# Minibinder substitutions against a DUF86 domain-containing protein

Target, from Asticcacaulis sp. AC402: MSGGDANVTQPASKLHYLQAILAEIGKVKGFVAGYDYDAYAANVMAQYATERAILNISEAVRNLEKHARRDDPTFQLATLSPHIAWSNIKGIGNILRHDYETVTPSRIWTVVTAHLDGLEAACHEALRQP

Starting binder, 84 residues: SRERRRRRYRRRLEEILRRSPRARRAYERYLRRLLAEDDPEEASDEAVLDYLDLEEIIAGLTGKDTEFLMFLYEYIRQRRLRSR

Predicted starting complex, target first:
Amino acid sequence: MSGGDANVTQPASKLHYLQAILAEIGKVKGFVAGYDYDAYAANVMAQYATERAILNISEAVRNLEKHARRDDPTFQLATLSPHIAWSNIKGIGNILRHDYETVTPSRIWTVVTAHLDGLEAACHEALRQP
Amino acid sequence: SRERRRRRYRRRLEEILRRSPRARRAYERYLRRLLAEDDPEEASDEAVLDYLDLEEIIAGLTGKDTEFLMFLYEYIRQRRLRSR
Repeated sequence: MSGGDANVTQPASKLHYLQAILAEIGKVKGFVAGYDYDAYAANVMAQYATERAILNISEAVRNLEKHARRDDPTFQLATLSPHIAWSNIKGIGNILRHDYETVTPSRIWTVVTAHLDGLEAACHEALRQP
Repeated sequence: SRERRRRRYRRRLEEILRRSPRARRAYERYLRRLLAEDDPEEASDEAVLDYLDLEEIIAGLTGKDTEFLMFLYEYIRQRRLRSR
């Protein structure tokens, strides 16, 4: 039986979801390695794999928030990093689930090339915090 | 210093918005949508798409400057919070 201390549940859950986000980022970088946009737009398999990884990232962010709020209902994702558009990360998952045709290859390419590095850095920084 | 960098980024953003009507229209559309929406933690589909459009325009004008794009989001978020 756990001792009921935050030390038992909070660090493990936070660690798990931050690492899941980092793993999916690594997968996307592998899927599109060496590509320019034209190559990406011509490769439906890379597009599907990338979109699935982005959906997985969105779900991991939602789970991180949910688990953190179990012990602190006032927790906000912005405390991990105010520079990251956490609400937009959650929102793109919604679009991919039920309106995927609006997420064109160009929009996904912008996510990959403009945002993943920042999210990766924020996750590493959050892992360094107690 | 971080404050000097943020002031430089603010001036850069202001110049982009002054010189590019396309960027300014995308910025204003996104800000207007955020001000109309009730939940700062759950972005609507339209807000997400407006944000991606704005960033695509800005990234095209400035390159993929991740630090500047993170500044852009934080700047807009702070403007929304102060307006409410």

The site is mostly helical. The binder's third helix lies against target I92, I95 and R107, its fourth reaches target H83, I84 and A114, and an acidic binder loop faces target R62, E65, R69 and K90. All structures and binding effects here, however believable, are computed rather than measured.

Substitutions always refer to the binder. Each step starts from the best design so far and is compared with it.

## Step 1: E41D

E41D is predicted to be advantageous and is kept. The shorter loop acid retains the salt bridge to target R69 and the backbone hydrogen bond to K90, and stays near the like-charged E65. Elsewhere, binder K64 gains a hydrogen bond to target T113, but the local contacts do not explain the gain.

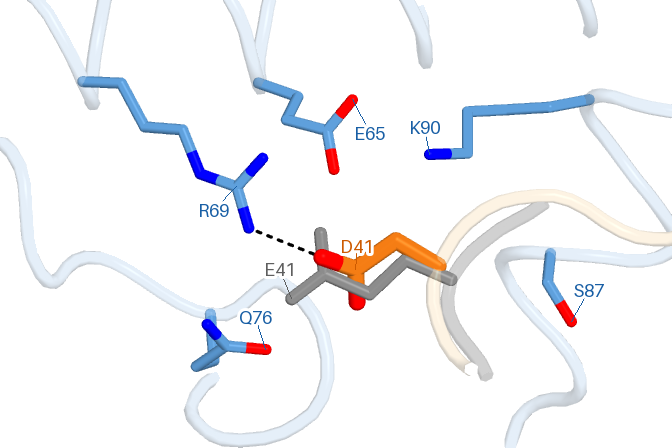
E41D near target E65, R69 and K90, with the old side chain gray, the new one orange and target residues blue. Only one of the repeated predictions is pictured each time, with dashes for its possible hydrogen bonds; only those that persist from model to model count as bonds in the text.

## Step 2: E56I/K64R/R77E

E56I/K64R/R77E brings a large predicted loss, with no reliable placement of the binder. Beforehand, binder E56 and K64 hydrogen-bond to target S106 and T113, while R77 only grazes target A78. Isoleucine cannot supply the first bond, but any of the substitutions could be responsible.

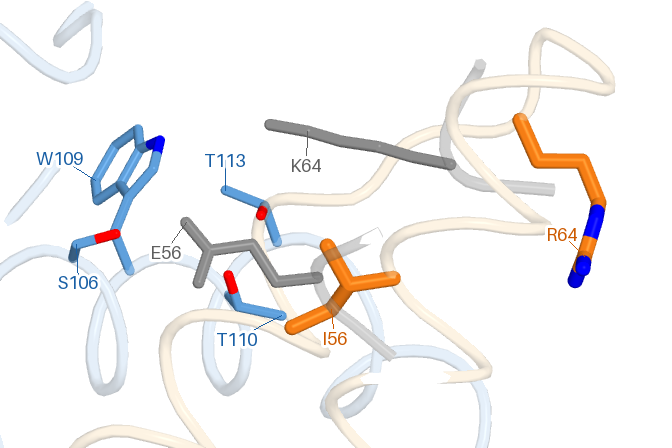
K64R and E56I, laid onto the earlier pose, near target S106, T110 and T113.

## Step 3: V48Q/L52W/R77Y

With V48Q/L52W/R77Y the modelled interface improves, and all three are carried forward. On the third helix, Q48 keeps valine's packing against target G91, I92 and I95 and adds a hydrogen bond to N88. W52 extends leucine's contact with target R107 to I92 and I95. On the fourth helix, Y77 settles against target P82, I84, A85 and W86.

Broad rings plausibly suit these largely nonpolar patches, though this step cannot apportion credit. The pose also shifts: binder E42 loses its salt bridges to target R62 and K90, while binder D39 forms one with R69.

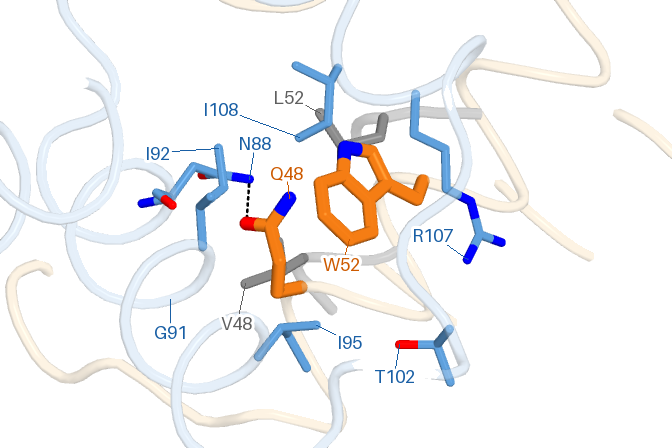
V48Q and L52W near target N88, I92, I95 and R107.

## Step 4: W52L

Reverting with W52L is predicted to be severely damaging. Leucine touches target I92 and R107 but misses I95, and contacts in the binder's loop rearrange. This isolates the tryptophan's value in the current design, probably because its ring spans a surface that leucine cannot cover.

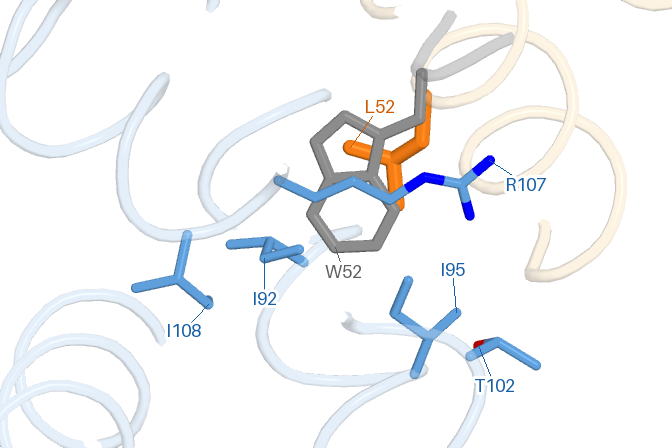
W52L near target I92, I95 and R107.

## Step 5: M70F

M70F yields a predicted gain and joins the best design so far. On the fourth helix, methionine rests against target A114, whereas phenylalanine meets I84 and G118. A flat ring may fit well over the room left by glycine's missing side chain. Binder Y77 also picks up target A78.

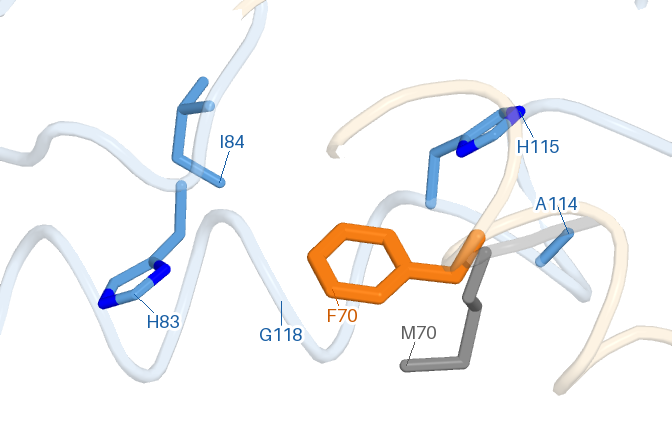
M70F near target I84, A114 and G118.

## Step 6: D45H/E55I/L81A

The modelled interface deteriorates sharply with D45H/E55I/L81A, leaving no dependable pose. In the best design so far, binder D45 and E55 hydrogen-bond to target H98 and H115, and binder L81 leans on target A78. Removing both third-helix acids and trimming the leucine may each contribute.

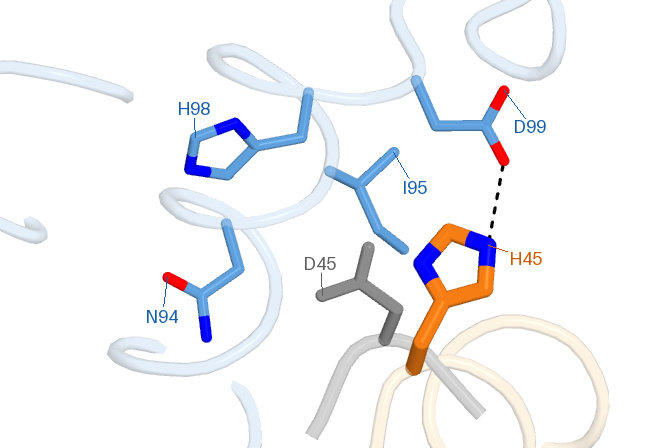
D45H near target I95, H98 and D99.

## Step 7: P40S/D41G/D45S

P40S/D41G/D45S is a large predicted loss. S40 gives up proline's packing on target Q76. G41 keeps only the backbone bond to target K90, losing R69, Q76 and L77, while S45 no longer bonds to H98. Binder D39 also loses its salt bridge to target R69. A more flexible, less acidic loop may be the cause, though no substitution is isolated.

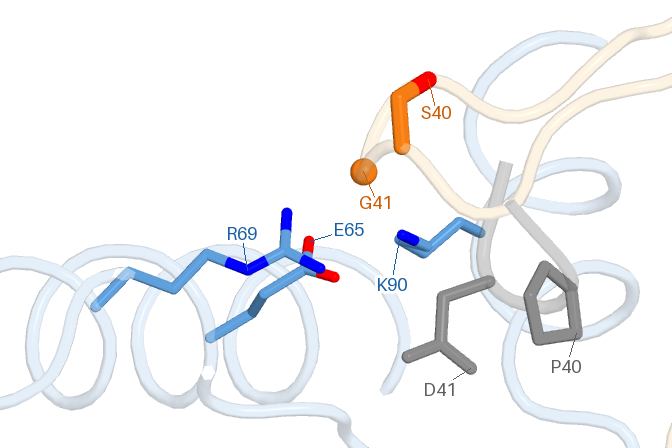
D41G and P40S near target E65, R69 and K90, with the old binder laid onto the new pose.

## Step 8: W52Q

W52Q is predicted to be highly damaging, and the binder cannot be placed with confidence. A smaller, polar amide replaces the ring covering target I92, I95 and R107. Together with the leucine result, this suggests a need for broad nonpolar surface.

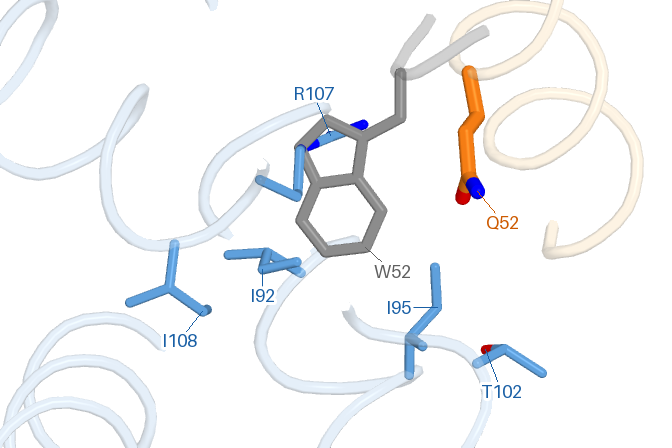
W52Q near target I92, I95 and R107.

## Step 9: A43G

A43G is predicted to be tolerated, without an advantage, so alanine stays. This loop position trades packing on target K90 for a backbone hydrogen bond to N94. Small gains and losses elsewhere appear to balance.

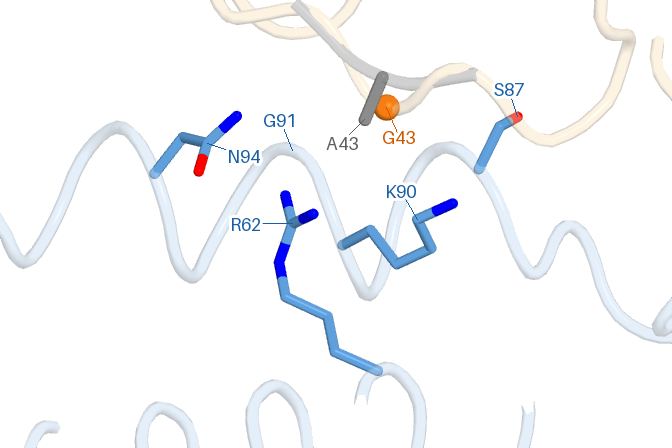
A43G near target K90 and N94.

## Step 10: Q48V/T66L/L81I

Under Q48V/T66L/L81I the modelled interface deteriorates. V48 holds target G91 and I95 but loses N88 and I92. On the fourth helix, L66 keeps target T113 but loses A114, while I81 adds P82 to its contact with A78. The lost packing may outweigh that addition, but the effects cannot be separated.

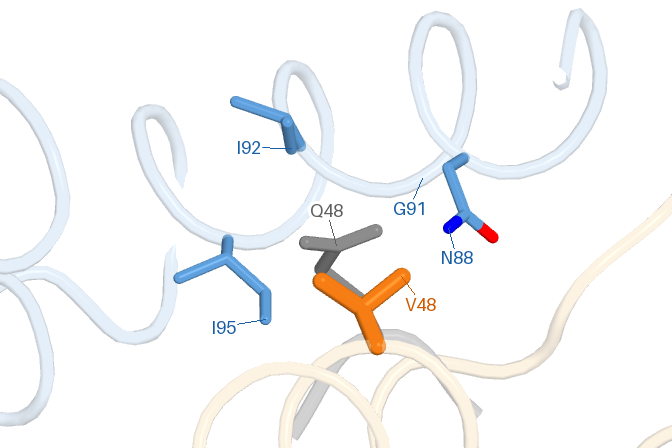
Q48V near target N88, G91, I92 and I95.

## Step 11: E42S

E42S leaves predicted binding essentially unchanged and is not adopted. By now the loop glutamate only brushes target S87 and K90, and serine brushes S87, so there seems little to lose.

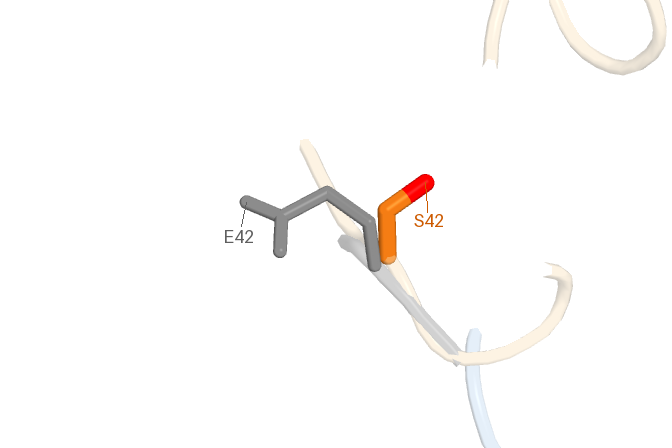
E42S, with no target residue close enough to be drawn.

## Step 12: Y30M/D41I/L49I

A steep predicted loss follows Y30M/D41I/L49I, with no trustworthy pose. Methionine cannot reproduce the hydrogen bond from Y30, on the second helix, to target N88. Isoleucine at 41 cannot form a salt bridge with target R69, and at 49 it changes the shape of the side chain facing target I95 and T102. Their individual costs are unknown.

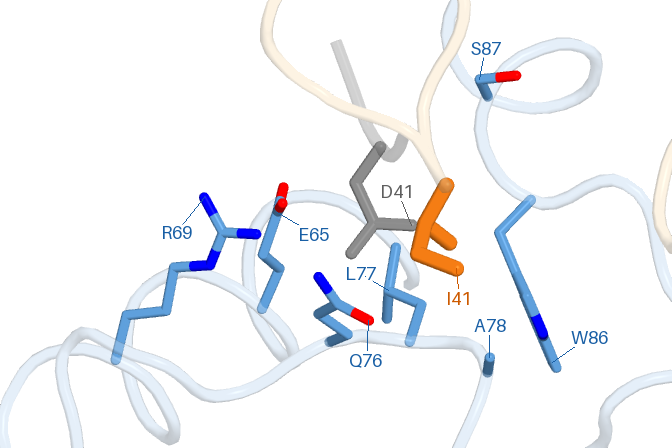
D41I, laid onto the earlier pose, near target R69, Q76 and L77.

## Step 13: A43W

A43W is predicted to be damaging. The ring meets target S87 and N88 instead of K90. Although binder E42 regains its salt bridges, binder Y30 loses its bond to target N88 and binder D39 its bridge to R69. Since glycine is tolerated here, bulk probably displaces useful neighbors.

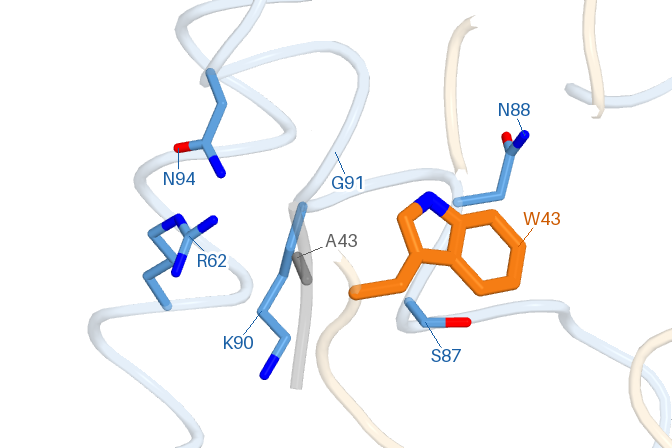
A43W near target S87, N88 and K90.

## Step 14: E56I

On its own, E56I causes a large predicted loss, and no convincing pose emerges. This third-helix glutamate now lies against target R107 and forms a salt bridge with it, which isoleucine cannot do. The substitution may also account for step 2, although E56 bonded to target S106 in that earlier pose.

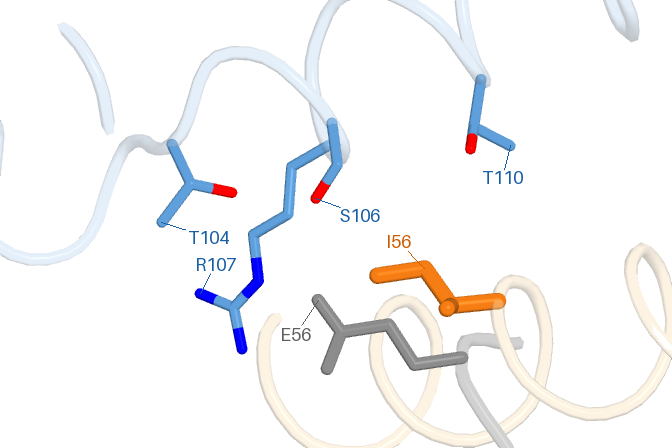
E56I near target S106 and R107.

## Step 15: P40D

The modelled interface deteriorates greatly with P40D. Aspartate loses proline's packing on target Q76 and only skims S87. Binder D39 parts from target R69, and binder D41 from Q76. Proline's rigidity probably helps position these flanking acids, consistent with step 7.

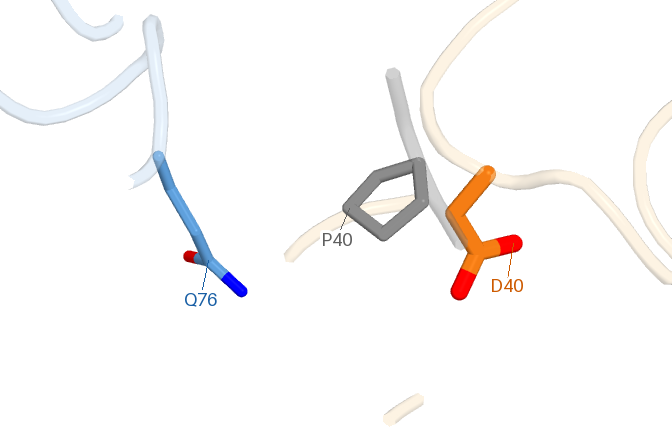
P40D near target Q76.

## Step 16: Q48T

Q48T is predicted to be tolerated but no better, so glutamine remains. Threonine keeps target G91, I92 and I95 while losing N88. The bonds from binder Y30 to target N88 and from binder D45 to target H98 also vanish, suggesting that neither is indispensable.

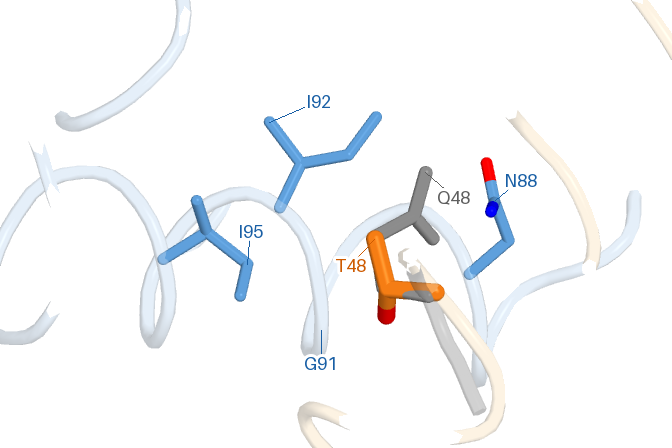
Q48T near target N88, G91, I92 and I95.

## The resulting design

The best design overall comes from step 5 and carries E41D/V48Q/L52W/M70F/R77Y. It shows a large predicted gain over the start and has a confidently modelled interface.

Final binder: SRERRRRRYRRRLEEILRRSPRARRAYERYLRRLLAEDDPDEASDEAQLDYWDLEEIIAGLTGKDTEFLFFLYEYIYQRRLRSR

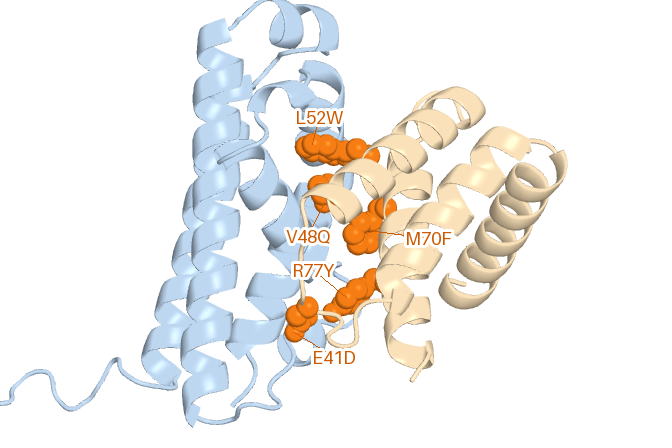
The whole final complex, with the target pale blue, the binder pale orange and side chains that differ from the start as orange spheres.

## What this target wants

The predictions favor aromatic side chains on the binder's helices: tryptophan at 52 across target I92, I95 and R107, and phenylalanine at 70 against I84 and G118. Tyrosine at 77 covers the patch around target P82 and W86, though its benefit is never tested alone.

They also favor acids facing the target's arginines, with glutamate at 56 beside R107 and aspartate at 41 beside R69, next to proline at 40. Position 43 does best small. Position 48 accepts glutamine or threonine, both of which reach target I92, and position 42 accepts serine.

The predictions argue against leucine or glutamine at 52, isoleucine at 56, aspartate at 40 and tryptophan at 43. Replacing the acids at 45 and 55 also fares poorly, but that evidence comes only from combined substitutions.